# Binder design against a glyoxalase

The starting design was a 90-residue minibinder that laid its strands and neighbouring loops against a glyoxalase.

Target sequence: MPDHRVTAILPCHDLDRSQAFYERIGLVLDSDYGDYRILSDGRGWHLHLRAQDMSKLQAPHNPFGLYLYVEDVDAVADRVREAIIEPGAPHLKPWGTYEFAVSDPDGVLVRVGRVAQ

Starting design: GVLIQAQSPSPDIDYYEVFKEDPENPGALVMIFAILREGDEYTLYAGDEAVEITREEYQELLDAAEEAAETGSEEAIDALEALVDRYANR

At one end of the interface, the binder's Gly27 and Leu29 made backbone hydrogen bonds to the target, and Leu29 rested against target Ala59, Pro60, Gly107 and Leu109. In the middle, binder Phe19 covered target Ile85 and Leu109, while binder Glu17 formed salt bridges with target Lys93 and Arg111. At the other end, the binder's Gln7, Pro9 and Tyr15 gathered around target Trp95.

All structures were computed, and each outcome was inferred from a prediction of the interface, not measured. Every trial made its substitutions in the current lead and was compared with it.

## The first strand and the loop before Leu29

Trial 1 introduced Q5D, Q7E and A28M. In the binder, Gln5 had hydrogen-bonded to target Arg111, Gln7 had rested on target Trp95, and Ala28 had touched target Pro105. The combination was predicted to be beneficial and became the current lead, so all three were carried forward. Asp5 formed a salt bridge with target Arg111 and touched Leu109, Glu7 stayed on target Trp95, and Met28 spread across target Ser103, Asp104 and Pro105. Charge pairing and wider coverage may both have helped.

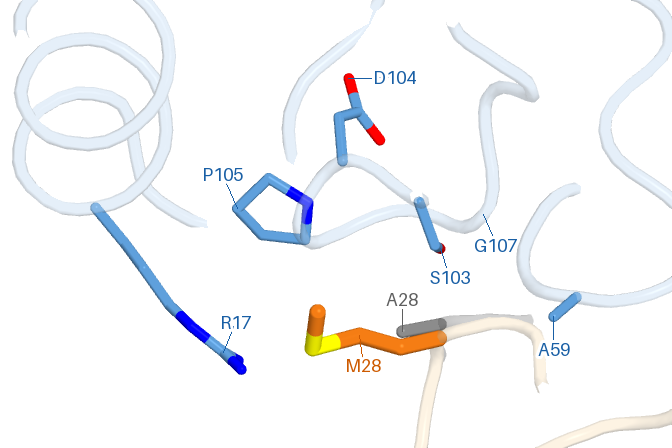
A28M near target Ser103, Asp104 and Pro105, with the old side chain gray, the new one orange and target residues blue. The close-ups each come from a single predicted structure, whose polar contacts are dashed; the discussion ignores those that don't recur across predictions.

Trial 2 paired E21V with G27P. Binder Glu21, on the second strand, had leaned on target Ala59, and the loop residue Gly27 had a backbone hydrogen bond to target Gly107. Predicted affinity fell. Val21 only grazed target Pro60 and His61, Pro27 met target Asp106 instead of bonding to Gly107, and binder Leu29 lost target Ala59 and Pro60. Proline has no amide hydrogen and restricts the backbone, which may have displaced the loop.

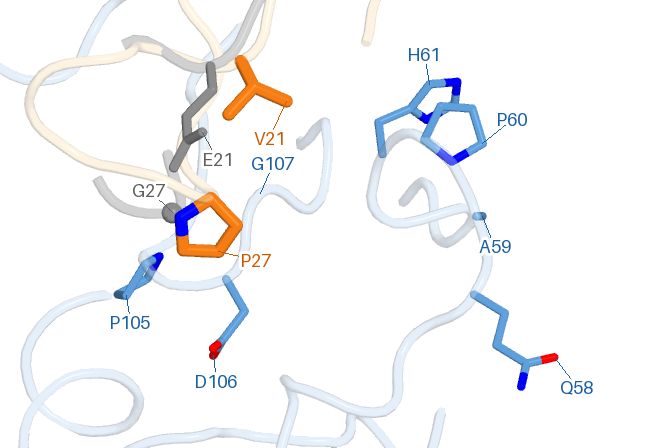
G27P and E21V near target Ala59, Pro60, Asp106 and Gly107.

Trial 3 combined G27F and L29S, replacing the glycine bonded to target Gly107 and the third-strand leucine nestled among target Ala59, Pro60, Ser103, Gly107 and Leu109. The variant ranked far lower, and no reliable binding mode emerged. Serine would leave that largely nonpolar hollow unfilled, and phenylalanine could crowd the loop.

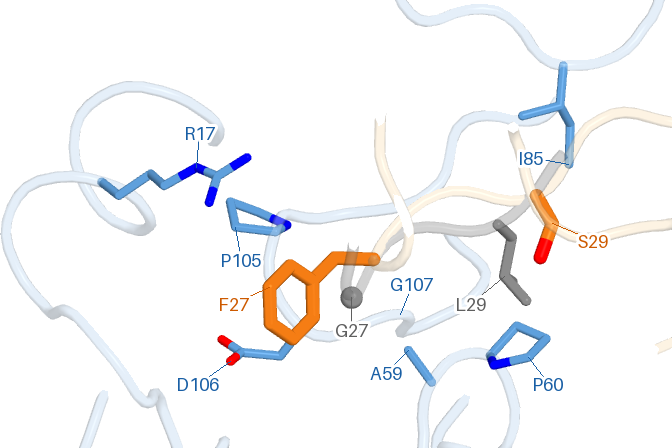
L29S and G27F near target Ala59, Pro60 and Gly107.

In trial 4, V2F, P9L and G27L changed a valine that brushed target Pro60, the proline on target Trp95, and the same glycine. This was predicted to be strongly deleterious. The binder could not be placed with confidence, so the cause was unclear, although a side chain at position 27 was again a suspect.

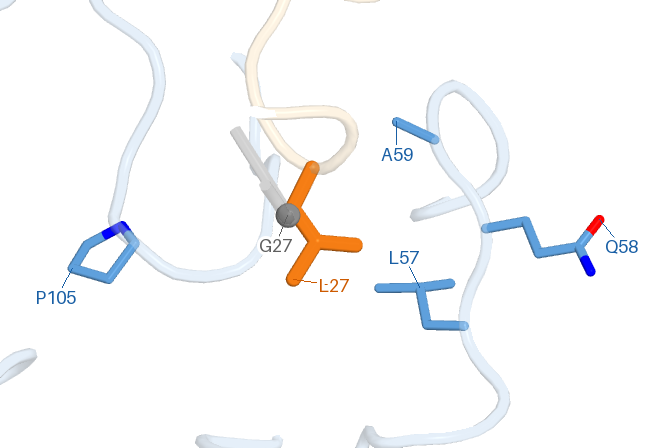
G27L near target Gln58, Ala59 and Pro105.

## Around target Trp95, Lys93 and Arg111

Trial 5 made D5P, E7Y and P26E. Binder Asp5 had paired with target Arg111, Glu7 had lain on target Trp95, and Pro26 had only skimmed target Arg17. The variant was predicted to bind much more weakly. Tyr7 kept the tryptophan contact, but Pro5 lost the salt bridge and Glu26 made only glancing contacts. Removing acids near the target's basic residues may have been costly, and proline is poorly suited to a strand.

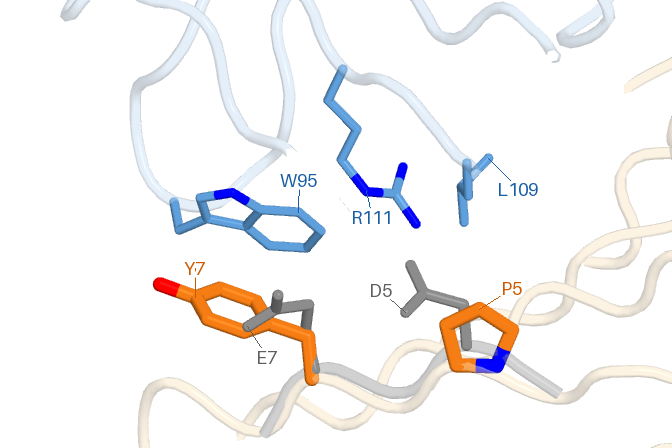
D5P and E7Y near target Trp95, Leu109 and Arg111.

Trial 6 tested E7V and G27A, at the binder's contacts with target Trp95 and Gly107, respectively. Predicted affinity fell sharply. Both contacts survived, leaving no visible explanation. The lost charge may have mattered, or the loop may have needed a backbone shape that glycine adopts most easily.

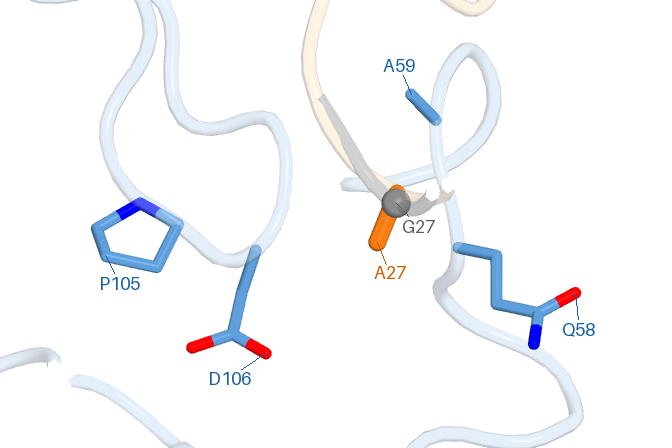
G27A near target Gln58, Ala59, Pro105 and Asp106.

Trial 7 altered the second strand with Y15H, E17D and E21H. Binder Tyr15 had lain against target Lys93 and Trp95, Glu17 had bridged target Lys93 and Arg111 despite the nearby acid Glu86, and Glu21 had touched target Ala59. The design ranked far lower and had no dependable pose. Histidine offers less surface than tyrosine, and aspartate may have been too short to reach both positive charges.

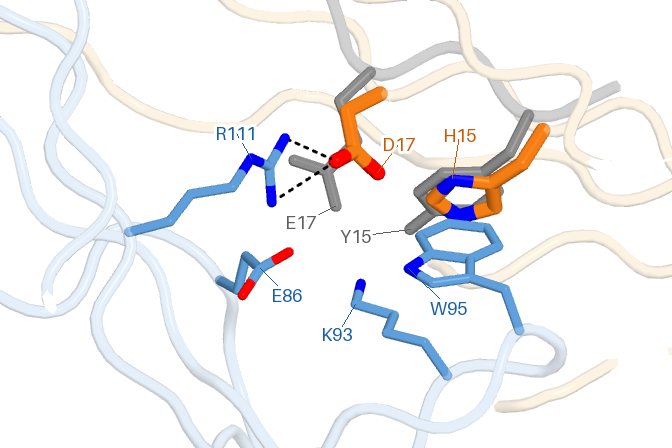
E17D and Y15H near target Glu86, Lys93, Trp95 and Arg111.

## The sheet face over target Ile85 and Leu109

Trial 8 brought together D5L, E21F and L29S, replacing the binder's partner for target Arg111, its glutamate on target Ala59, and the leucine in the hollow. The set was predicted to be strongly deleterious. The binder adopted a different pose, with Leu5 on target Ile85, Glu86 and Leu109, Phe21 lacking a consistent partner, and Ser29 just reaching target Ile85 and Pro87. Losing both a salt bridge and a nonpolar anchor probably undermined the original arrangement.

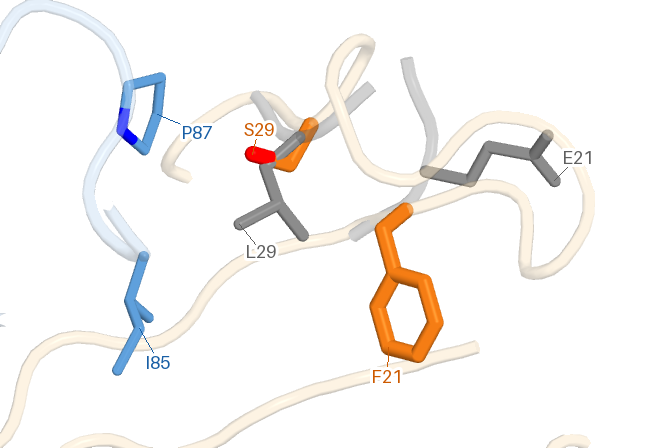
L29S and E21F near target Ile85 and Pro87, with the old binder laid onto the new pose.

Trial 9 used E21K and M31L, where binder Glu21 had touched target Ala59 and Met31, on the third strand, had touched target Glu86. Much weaker binding was predicted. Lys21 stayed on the alanine and Leu31 met both target Ile85 and Glu86, so the contacts did not account for the drop.

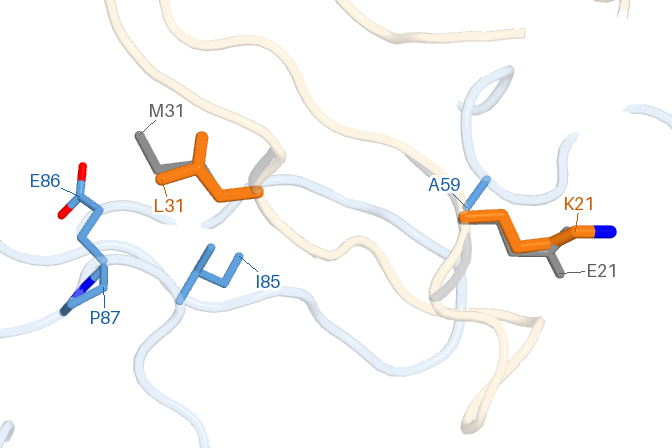
M31L and E21K near target Ala59, Ile85 and Glu86.

Trial 10 comprised P9R, F19Y and G47E. Binder Pro9 had sat on target Trp95, Phe19 on target Ile85 and Leu109, and the loop residue Gly47 at the fringe of target Pro87. Predicted affinity fell steeply. Arg9 and Tyr19 kept their predecessors' partners, while Glu47 found no steady one. A hydroxyl on a nonpolar patch or a less rigid loop could have been responsible, but the contacts revealed little.

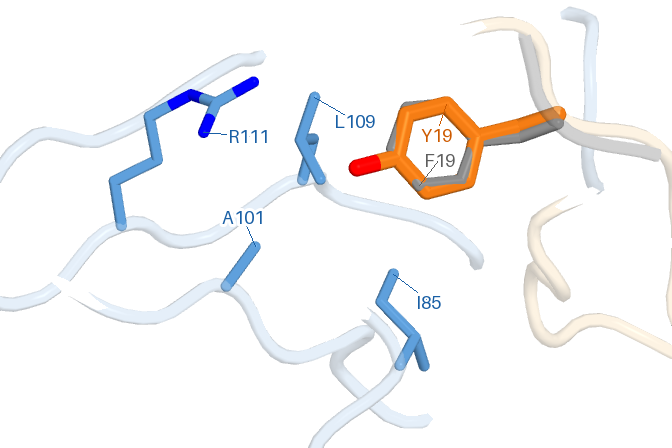
F19Y near target Ile85, Ala101, Leu109 and Arg111.

Trial 11 rearranged charges through E17Q, E21D and M28E. Binder Glu17 had paired with target Lys93 and Arg111, Glu21 had touched target Ala59, and Met28 had covered target Ser103 to Pro105. The variant ranked lower. Gln17 hydrogen-bonded to target Glu86 and Arg111, Asp21 kept the alanine contact, and Glu28 gained a salt bridge to target Arg17 but retained only Pro105 of its old patch. The new bonds apparently did not repay the lost charge pairs and coverage.

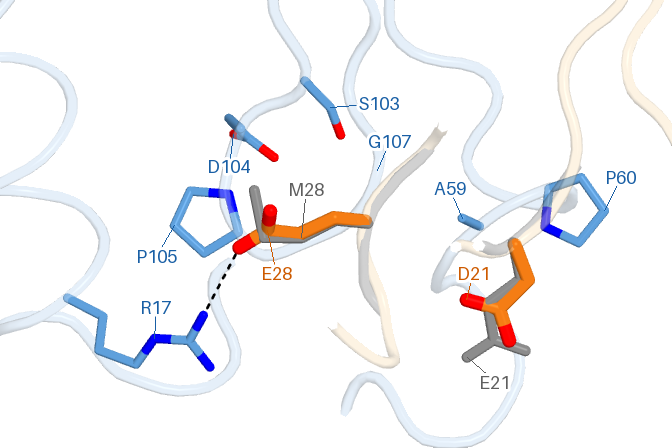
M28E and E21D near target Arg17, Ala59 and Pro105.

Trial 12 enlarged side chains with D5E, P9F and F19W, at the binder's contacts with target Arg111, Trp95 and the Ile85/Leu109 patch, respectively. The design was predicted to bind far more weakly. Phe9 remained on the tryptophan, but Glu5 made no salt bridge and Trp19 shifted from target Ile85 toward Ala101. The added bulk may have upset a close fit.

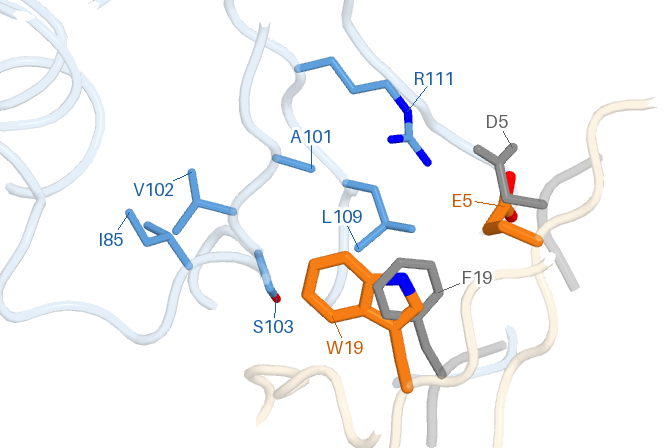
F19W and D5E near target Ile85, Ala101, Leu109 and Arg111.

## The hollow beside target Pro60 and the surrounding strands

Trial 13 joined E7Q, restoring the original residue on target Trp95, with L29Y in the hollow beside target Pro60. The pair was predicted to be strongly deleterious, and the complex became uncertain. Because the starting design had docked with Gln7, the bulky tyrosine was the likelier cause.

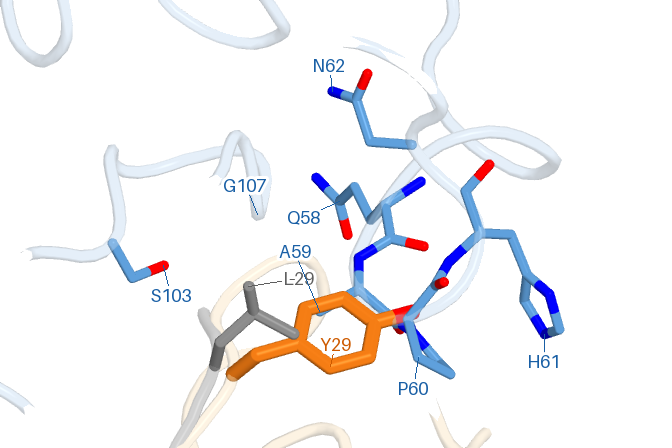
L29Y near target Ala59, Pro60, Ser103 and Gly107, with the variant laid onto the earlier pose.

In trial 14, L29W and G47F replaced the same leucine and the glycine that grazed target Pro87. The variant ranked far lower and gave no trustworthy pose. Tryptophan was plausibly too large for the hollow, though the phenylalanine could also have disturbed its own loop.

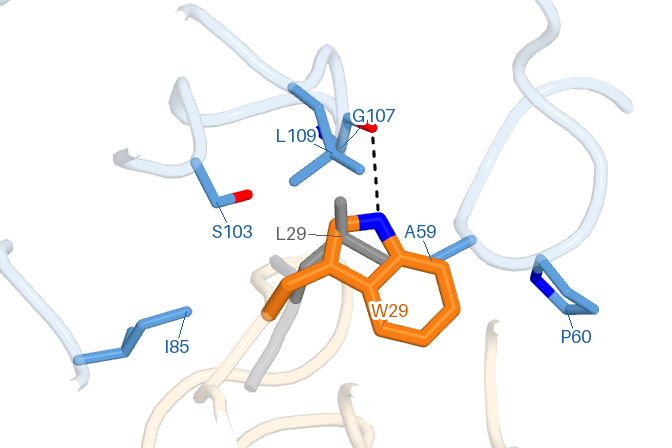
L29W near target Ala59, Pro60, Gly107 and Leu109.

Trial 15 applied E17R, M28A and L29Y to the binder's bridge between target Lys93 and Arg111, its cover over target Ser103 to Pro105, and its leucine in the hollow. Predicted affinity dropped heavily, with no convincing placement. The new arginine would have faced positive charges, probably compounding the tyrosine's poor fit.

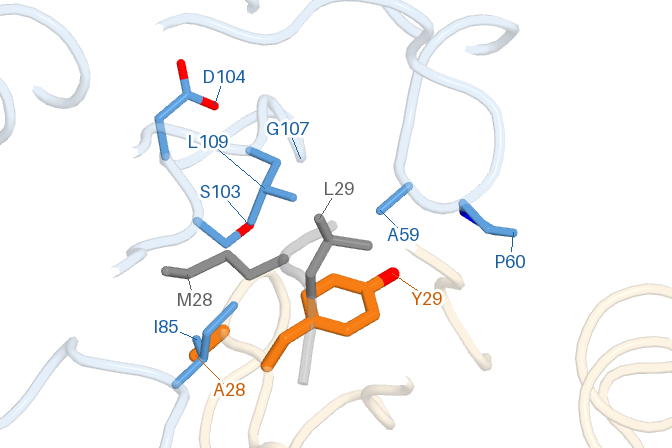
L29Y and M28A near target Pro60, Ser103, Asp104 and Leu109.

Trial 16 consisted of P9T, Y15W and F19L. Binder Pro9 and Tyr15 had flanked target Trp95, and Phe19 had spanned target Ile85 and Leu109. The design ranked much lower. Thr9 and Trp15 preserved the old contacts, but Leu19 no longer reached target Leu109, and binder Glu17 lost its salt bridge to target Lys93. Leucine may have been too small for the patch, and the larger ring may have nudged the lysine.

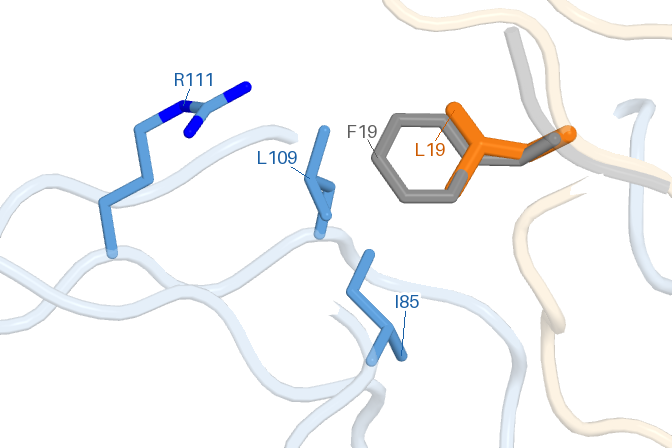
F19L near target Ile85, Leu109 and Arg111.

Trial 17 made L3M, F19G and L29S. Binder Leu3, on the first strand, had lightly touched target Pro60 and Leu109, while Phe19 and Leu29 had both pressed on that target leucine. Far weaker binding was predicted, without a well-defined complex. Stripping away so much nonpolar surface was the probable reason.

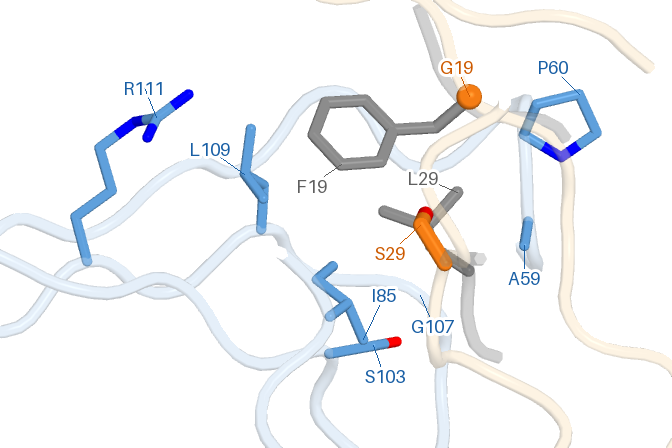
L29S and F19G near target Pro60, Ile85 and Leu109, with the variant laid onto the earlier pose.

Trial 18 combined S10N and M31Y. Binder Ser10, in a loop, had no lasting target contact, and Met31 had rested on target Glu86. Predicted affinity rose, and the variant became the current lead. Asn10 also lacked a partner, whereas Tyr31 covered both target Glu86 and Pro87. Binder Glu7 gained a salt bridge to target Lys93, while coming close to the target acids Glu86 and Glu99. Laying a ring against proline plausibly helped, but an indirect effect of Asn10 could not be excluded.

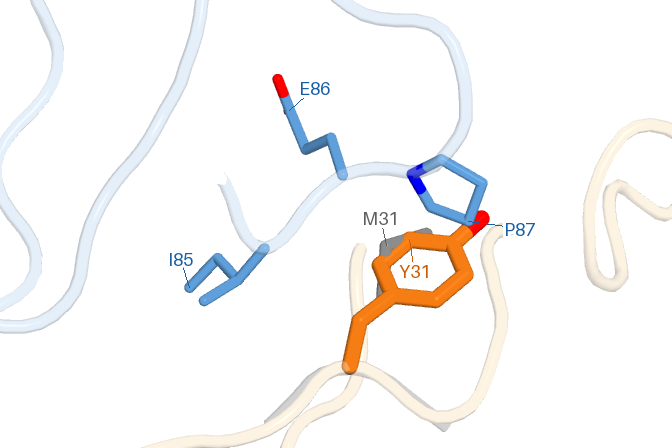
M31Y near target Ile85, Glu86 and Pro87.

## The whole interface

The best design overall came from trial 18 and carried Q5D, Q7E, S10N, A28M and M31Y. It ranked far higher than the start, with a confidently predicted interface.

Final design: GVLIDAESPNPDIDYYEVFKEDPENPGMLVYIFAILREGDEYTLYAGDEAVEITREEYQELLDAAEEAAETGSEEAIDALEALVDRYANR

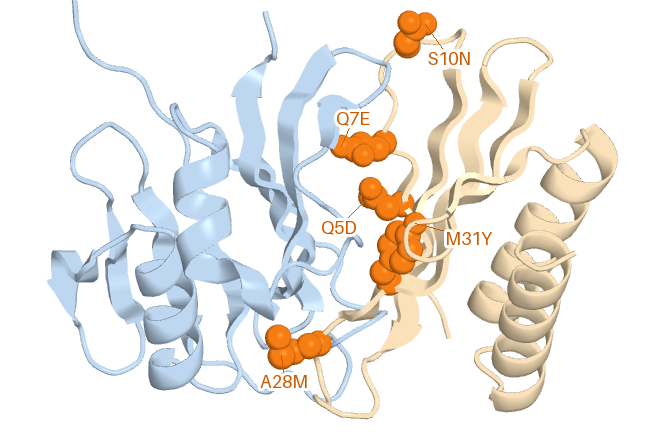
The final complex, with the target pale blue, the binder pale orange and side chains that differ from the start as orange spheres.

Substitutions always came in groups, so preferences at single positions remained inferences. The predictions favored a closely fitted nonpolar centre: binder Leu29 in the hollow beside target Pro60, Phe19 across target Ile85 and Leu109, and Gly27 allowing backbone hydrogen bonds to the target. They also favored the binder acids Asp5, Glu7 and Glu17 facing target Lys93 and Arg111, with binder Pro9 and Tyr15 on target Trp95. At the rim, they favored broader coverage, by binder Met28 over target Ser103 to Pro105 and binder Tyr31 on target Glu86 and Pro87.

The changes to avoid, by these predictions, were adding a side chain at binder position 27, shrinking or enlarging positions 19 and 29, and altering the charge or reach of Asp5 and Glu17.